A binder at this site has to cope with mixed chemistry. A helix bearing glutamates lies beside a short strand and its flanking loops, where greasy leucines mingle with charged side chains and backbone groups that can form hydrogen bonds. The target is ribonuclease inhibitor-like isoform X2 from Bilateria, possibly a single domain of it, and the binder is a nanobody. All structures and outcomes here are model predictions, so experiments could tell a different story.

Target: MCKLTVQCCESLCSALQSSNCVLRELDLSNNDLQDSGVKKLSDGLKIQHCKLDTLRLSGCMVTEEGCGFLSSALTSNPSHLRELDLSYNHPGDSGVKLLSEQLEDPNYTLDKLNLDHGGHTRITAGPRKCSL

Starting nanobody: QVQLQESGGGLVQAGGSLRVSCAASGRSSILLLMAWFRQAPGKEREFLAAMTLRGRTEYGDSVRGRFTISRDYAKNSVDLQLDGLRPEDTAVYYCAAGNWLRPRTAPEDYEYWGQGTQVTVSS

In silico complex, binder last:
């Protein structure tokens, strides 16, 4: 099992950038990605052939800065992601506003957005979802 | 956890008006979508209205033009103004909330529900 740290996000970014990538769902919940890890993943999400439709980042120590990286990535590649789980992170009022207001536009495929930030509870990491 | 509490139900004569309100409390949730449903005895929950965080609305066909949804974002509440009430509007009215960017009409799409408030419309 890969330990999902900031360093692992570079490998995941490369996989998402591959034109042969078949990933539709990526669950990285309860890993210490932080905003820097999210930035690296966001570089992969920007790529137009990225076909990911579900991204789960519950409990990943994401703040309003990381929400900015995600919003920028979704603006650059609006066509595929349908669900984004950012529960149990720290988006702040600015992160909530950025993601909810900008991404409500019907030109985006994003439909479900979870921003529940009920504090510091860590969930056990979910099943490994990535294949390289 | 989000807690939803409805108020404002009661008895009203046909042709009358009533305003039901729903207050949301709890430390953790951002309420992107809030909605109203109703349920008469022996019937399924019926969608009435929904409003997104940015104010986009959707109405059920049976109530379009008679009911008006509004939100107070500072109070984290949602209201439904019920005008032109008829005896067939008699039901328990439920507030609901979900994690959706756009309106949803199916009850199964909503994660949080109030306990309901009774509206009774007499002839």
């Amino acid at each position: 099992m890969c330990k999902l740290t900031v360093q692992c996000c570079e490998s995941l970014c490369s996989a998402l950038q591959s034109s042969n990538c078949v990933l539709r769902e990526l669950d990285l919940s309860n890993n210490d990605l932080q905003d820097s890890g999210v930035k690296k993943l966001s570089d992969g999400l920007k790529i137009q052939h990225c076909k990911l439709d579900t991204l789960r980042l519950s409990g990943c120590m994401v703040t309003e800065e990381g929400c900015g990286f995600l919003s920028s990535a979704l603006t650059s590649n609006p066509s595929h992601l349908r669900e984004l789980d950012l529960s149990y992170n720290h988006p702040g009022d600015s992160g909530v506003k950025l993601l909810s207001e900008q991404l409500e536009d019907p030109n985006y495929t994003l439909d479900k957005l979870n921003l529940d930030h009920g504090g510091h509870t860590r969930i056990t990491a979910g099943p490994r979802k990535c294949s390289l | 956890q989000v807690q939803l509490q409805e108020s404002g139900g009661g008895l009203v004569q046909a042709g009358g008006s009533l305003r039901v309100s729903c207050a949301a409390s709890g430390r953790s949730s951002i309420l992107l979508l809030m909605a109203w449903f109703r349920q008469a005895p022996g019937k399924e929950r019926e969608f009435l209205a929904a409003m997104t965080l940015r104010g986009r609305t959707e109405y059920g066909d049976s109530v379009r033009g008679r009911f008006t949804i509004s939100r107070d974002y500072a109070k984290n509440s949602v209201d439904l103004q019920l005008d032109g009430l008829r005896p067939e509007d008699t039901a328990v009215y439920y507030c609901a909330a979900g994690n959706w960017l756009r309106p949803r009409t199916a009850p199964e799409d909503y994660e949080y529900w109030g306990q309901g408030t009774q509206v009774t419309v007499s002839s």

Residues are numbered sequentially along each chain, without antibody numbering. At the start, the nanobody's CDR1 loop lies against target Val96, Leu113 and Leu115, CDR2 meets Glu101 and Glu104 on the helix, and CDR3 follows the strand. Each round makes substitutions in the current lead, the best design so far, and is compared with it.

## Round 1: Positions 31 and 32

Changing leucine 31 to proline and leucine 32 to isoleucine is expected to help. Binder Ile32 keeps the leucine's contact with target Leu113 and adds Ser100, while position 31 has no lasting contact either way. Binder Ser28 gains a hydrogen bond to the target's Gly118 backbone, although Ile30 leaves target Val96. A better fit or a stiffer CDR1 could be responsible. Both substitutions enter the lead.

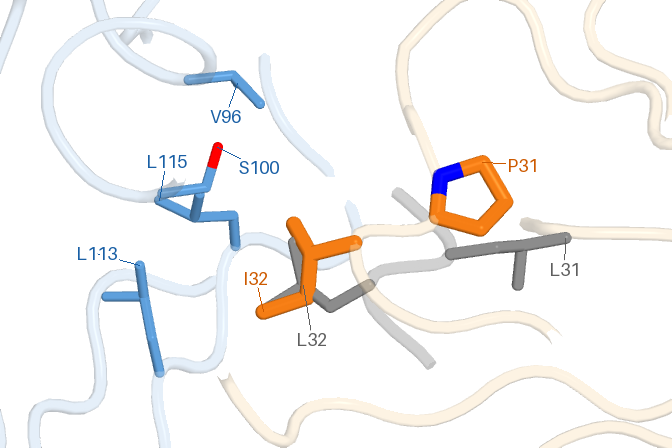
Leucine 31 to proline and leucine 32 to isoleucine near target Val96, Ser100, Leu113 and Leu115, with old side chains gray, new ones orange and target residues blue. Dashes in these pictures mark polar contacts in a single prediction; a bond that most other predictions lack is treated as absent in the text.

## Round 2: Positions 99 and 101

With asparagine 99 to tyrosine and leucine 101 to phenylalanine, the design ranks far worse, and no reliable binding pose emerges. In the lead, binder Asn99 hydrogen-bonds to target Asp116, and Leu101 nestles among target Ser100, Leu103, Leu110 and Leu113. Both also make backbone hydrogen bonds to the target. Either aromatic ring might crowd this arrangement.

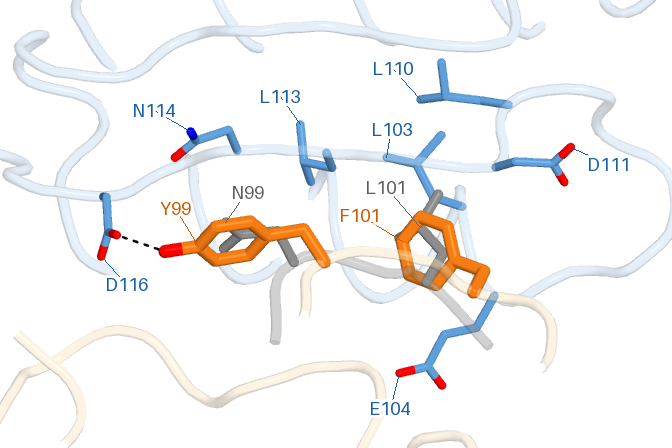
Asparagine 99 to tyrosine and leucine 101 to phenylalanine, with target Leu103, Leu110, Leu113 and Asp116.

## Round 3: Position 54

Arginine 54 to glutamine is computed to be unfavorable. The glutamine still lies against target Glu101 and Glu104, but trades a hydrogen bond to the Glu101 backbone for one to Ser100. Binder Ile32 and Leu101 also lose touch with Ser100. Arginine's reach and positive charge probably suit this acidic helix better.

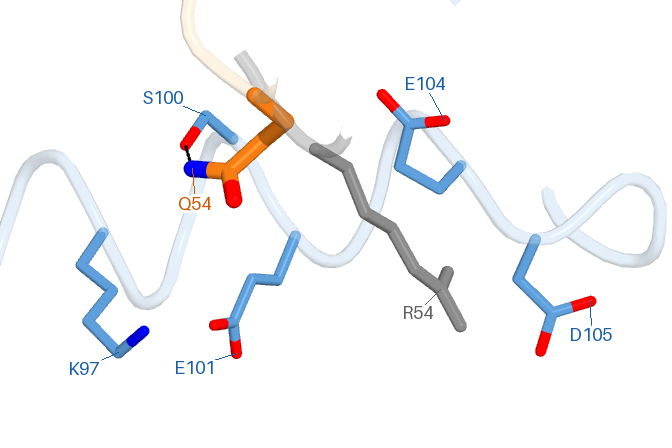
Arginine 54 to glutamine beside target Ser100, Glu101 and Glu104.

## Round 4: Positions 32 and 52

Together, isoleucine 32 to proline and threonine 52 to arginine are expected to hurt badly. The nanobody cannot be placed with confidence. Proline may distort CDR1 where the isoleucine meets target Ser100 and Leu113, and arginine may be too long to replace threonine's hydrogen bond to target Glu104. This round cannot separate the two.

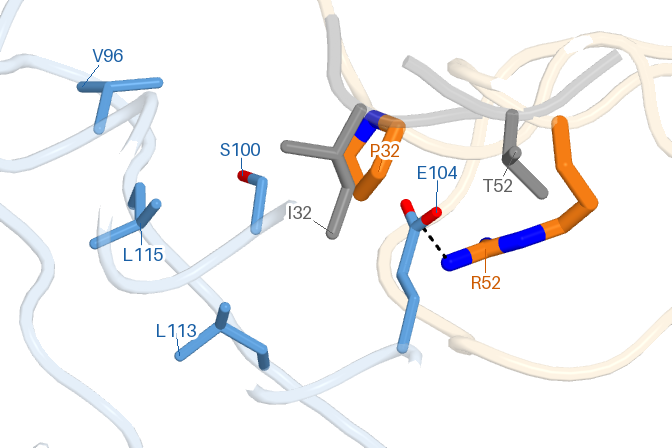
Isoleucine 32 to proline and threonine 52 to arginine, with target Ser100, Glu104 and Leu113.

## Round 5: Positions 28 and 58

Serine 28 to glycine with glutamate 58 to leucine ranks better, giving a new lead. The glycine gives up the hydrogen bond to target Gly118, but binder Arg27 now rests on target His120 and Ser29 bonds to the Leu115 backbone. Position 58 makes no steady contact before or after. Glycine may let the loop settle, or shedding a negative charge may help near an acidic surface.

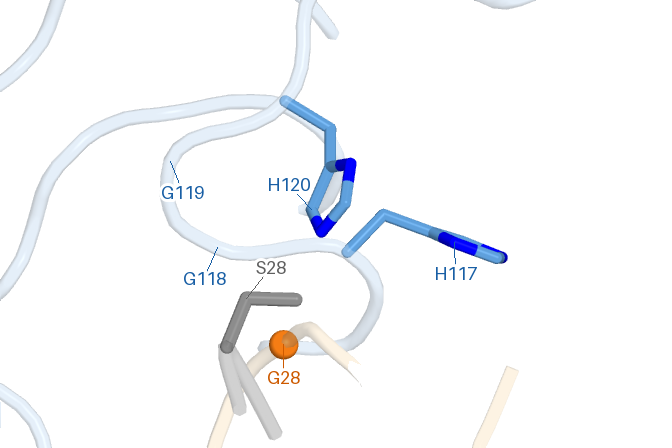
Serine 28 to glycine next to target His117, Gly118 and His120.

## Round 6: Positions 29 and 101

Serine 29 to asparagine plus leucine 101 to alanine is computed to be strongly unfavorable, leaving no dependable pose. The lead's Ser29 hydrogen-bonds to the backbone of target Leu115 and Gly118, a fit that asparagine may not reproduce. Alanine would also leave much of the space among the target's leucines empty.

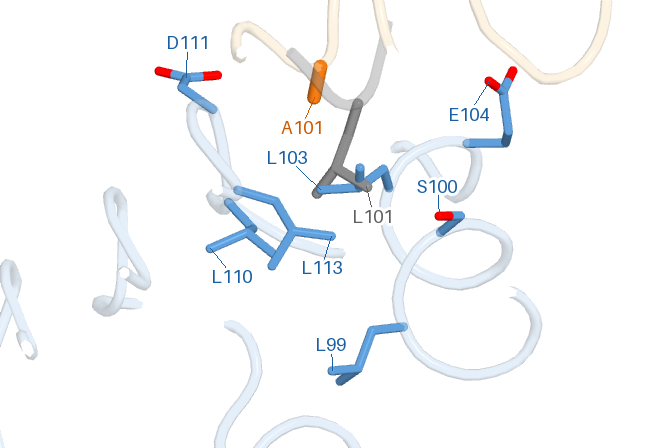
Leucine 101 to alanine amid target Leu103, Leu110 and Leu113.

## Round 7: Positions 29 and 99

The design ranks far worse with serine 29 to glycine and asparagine 99 to aspartate. Lacking a hydroxyl, binder Gly29 loses the serine's hydrogen bonds and only brushes target His117. Binder Asp99 keeps its backbone bond to target Leu113 but loses Lys112, Asn114 and Asp116. Unlike asparagine's amide, a carboxylate cannot donate a hydrogen bond to Asp116 and probably repels it.

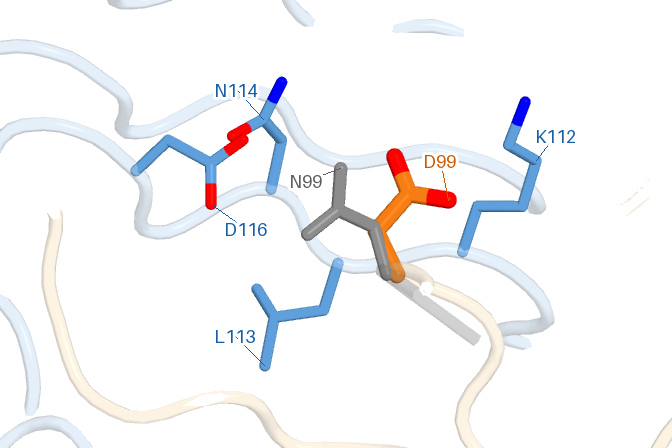
Asparagine 99 to aspartate near target Lys112, Leu113, Asn114 and Asp116.

## Round 8: Positions 28 and 99

Glycine 28 to glutamine, paired with asparagine 99 to aspartate, is expected to hurt considerably. Binder Gln28 makes contact with target His117, but Asp99 again holds only its backbone bond, and Leu53 again leaves target Lys97. The same losses with a different partner substitution point toward the aspartate, though it is never tested alone.

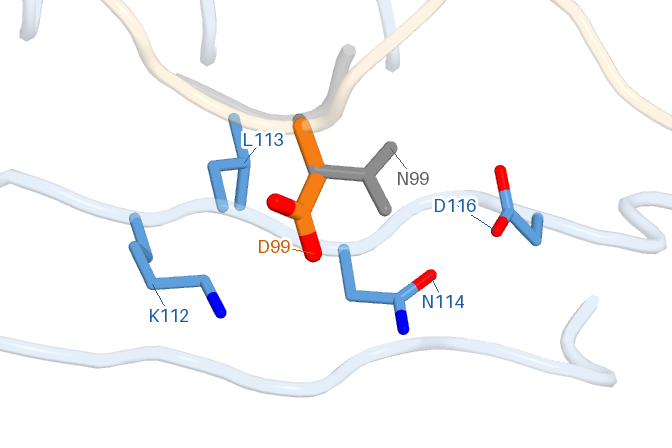
Asparagine 99 to aspartate, with target Lys112, Asn114 and Asp116.

## Round 9: Positions 32 and 99

Isoleucine 32 to leucine with asparagine 99 to serine is computed to be highly unfavorable. Binder Ser99 retains the strand contacts but not the hydrogen bond to target Asp116, perhaps because it is too short. Binder Leu32 loses target Ser100. Other CDR1 contacts fall away too, and new backbone bonds made by binder Arg102 apparently do not compensate.

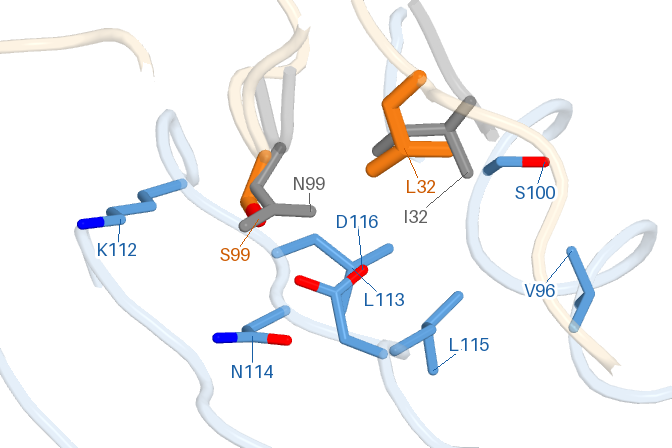
Isoleucine 32 to leucine and asparagine 99 to serine, with target Ser100, Leu113, Asn114 and Asp116.

## Round 10: Positions 27 and 100

Arginine 27 to histidine and tryptophan 100 to glutamine together rank worse. Binder His27 still meets target His120, but Gln100 only grazes target Asp111 and Lys112, which the tryptophan covers. Losing that broad ring is a plausible cause, even with a new salt bridge from binder Arg104 to Asp111.

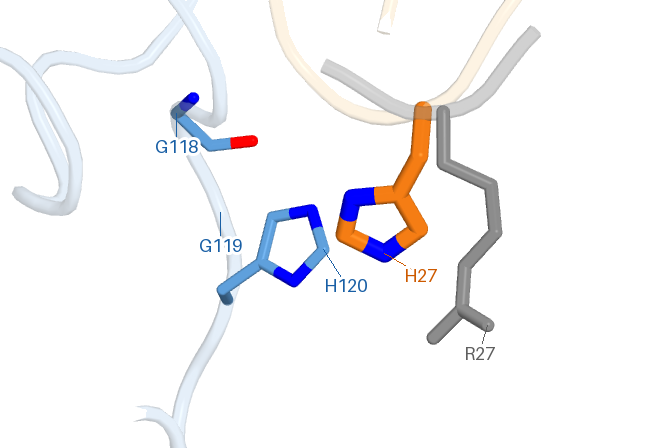
Arginine 27 to histidine beside target Gly118, Gly119 and His120.

## Round 11: Positions 100 and 111

Tryptophan 100 to phenylalanine with glutamate 111 to histidine is computed to be about neutral, so the lead stands. The phenylalanine preserves contact with target Asp111 and Lys112, suggesting that a smaller aromatic ring can serve. Binder His111 just skims Lys112, and the glutamate it replaces has no steady contact in the lead.

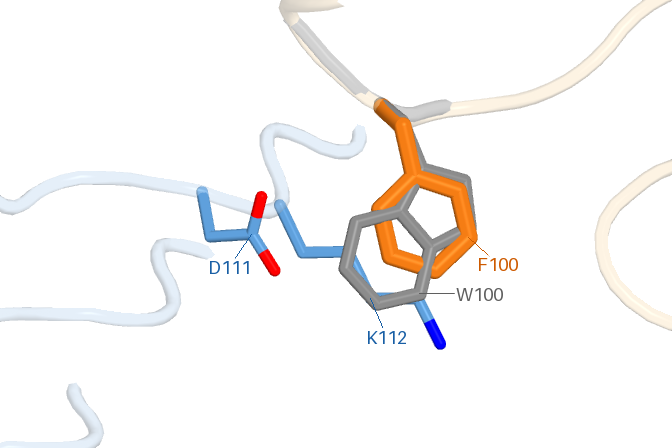
Tryptophan 100 to phenylalanine against target Asp111 and Lys112.

## Round 12: Positions 28 and 111

Little change is expected from glycine 28 to serine plus glutamate 111 to lysine, and neither is kept. Binder position 28 stays at the fringe of the interface. Binder Lys111 forms a salt bridge with target Asp116, while Asn99 loses target Lys112. These may cancel, or the new charge pair may simply be worth little.

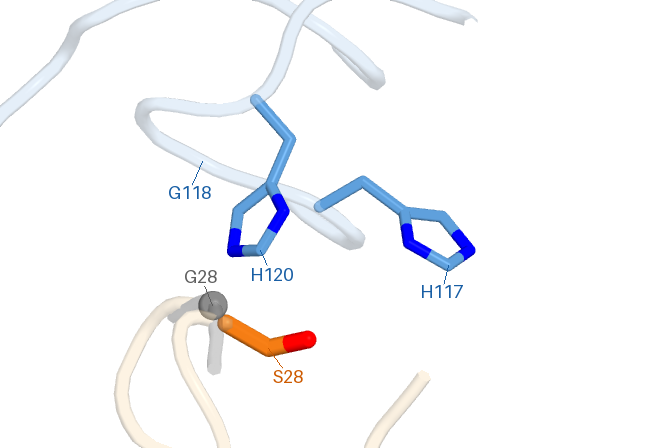
Glycine 28 to serine near target His117, Gly118 and His120.

## Round 13: Positions 53 and 101

Leucine 53 to tyrosine and leucine 101 to tyrosine rank far worse as a pair, with no trustworthy pose. In the lead, binder Leu53 leans on target Lys97 and Leu101 sits among the target's leucines. A bulky ring with a polar tip may fit poorly in either place.

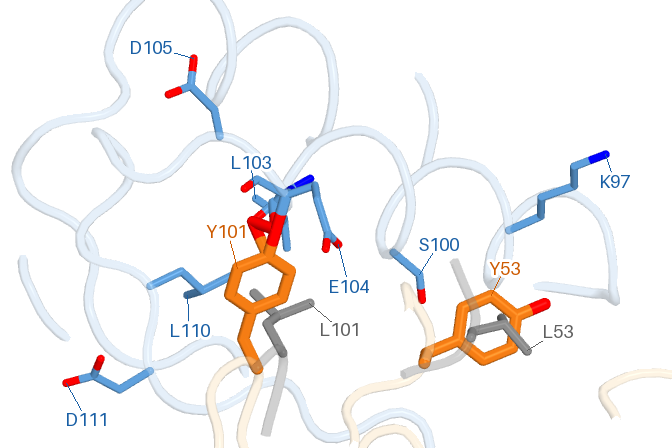
Leucine 53 to tyrosine and leucine 101 to tyrosine, with target Lys97, Leu103 and Leu110.

## Round 14: Position 56

Arginine 56 to threonine is expected to help, and it joins the lead. The arginine makes only glancing contact with target Glu104, whereas threonine hydrogen-bonds to it, alongside binder Thr52. A short, well-placed hydroxyl seems more useful here than a long, flexible side chain of complementary charge.

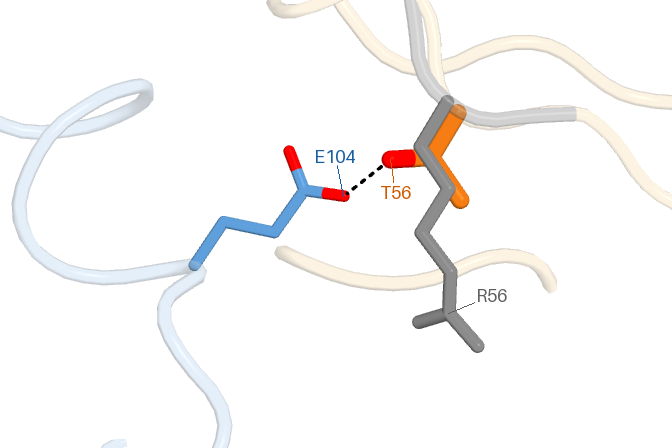
Arginine 56 to threonine beside target Glu104.

## Round 15: Position 101

Leucine 101 to glutamate is computed to be severely unfavorable, and the predicted pose becomes unreliable. The substitution would put a negative charge among target Leu103, Leu110 and Leu113, close to Asp111. Made alone, it shows that this position matters. The results with alanine, phenylalanine and tyrosine, though each had a partner substitution, suggest that size and shape count too.

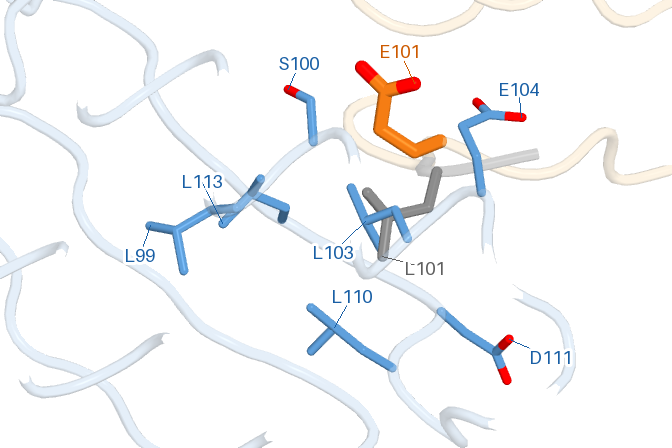
Leucine 101 to glutamate amid target Leu103, Leu110, Asp111 and Leu113.

## Round 16: Position 52

On its own, threonine 52 to arginine ranks far worse. The arginine gains a salt bridge to target Glu104 and a hydrogen bond to the Ser100 backbone. However, binder Arg54 loses Glu104 and swaps its bond to the target's Glu101 backbone for a salt bridge, while Ile32 loses Ser100. The larger side chain seems to displace its neighbors, which could also account for round 4.

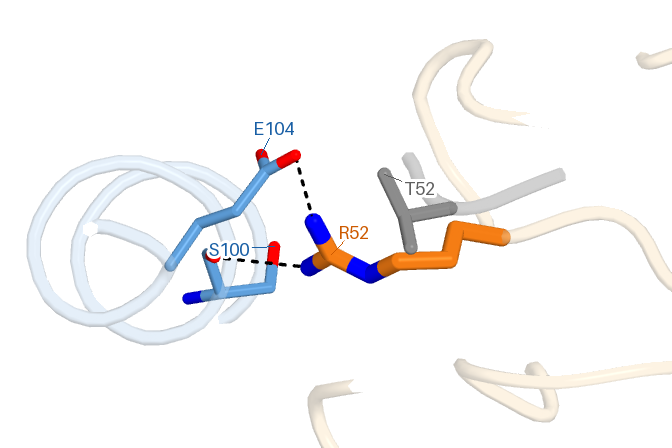
Threonine 52 to arginine, with target Ser100 and Glu104.

## What this target wants

The best design is the lead from round 14, carrying Gly28, Pro31, Ile32, Thr56 and Leu58. It ranks far better than the start and has a confidently predicted interface.

Final nanobody: QVQLQESGGGLVQAGGSLRVSCAASGRGSIPILMAWFRQAPGKEREFLAAMTLRGTTLYGDSVRGRFTISRDYAKNSVDLQLDGLRPEDTAVYYCAAGNWLRPRTAPEDYEYWGQGTQVTVSS

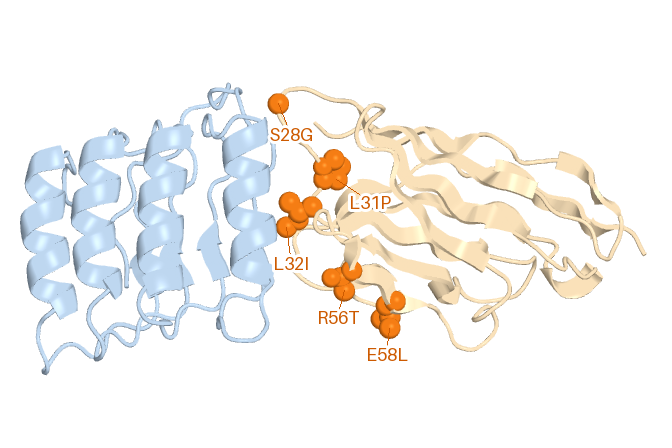
The final complex, with the target pale blue, the binder pale orange and side chains that differ from the start as orange spheres.

The predictions favor a CDR3 that follows the target's strand, with leucine at binder position 101 among the target's leucines, asparagine at 99 bonding to Asp116, and an aromatic ring at 100 over Asp111 and Lys112. Binder Arg102 also bridges to Asp111, though it is never varied.

Against the acidic helix, they favor threonines at binder positions 52 and 56 to bond with Glu104, and arginine at 54. In CDR1, serine at 29 and isoleucine at 32 look useful, although that evidence, like the evidence for 99 and 100, comes from paired substitutions.

The choices to avoid are arginine at binder position 52, glutamine at 54, a negative charge at 101 and probably at 99, and most likely a much larger or smaller residue at 101. On this surface, the predictions reward a close fit and well-placed hydrogen bonds more consistently than extra salt bridges.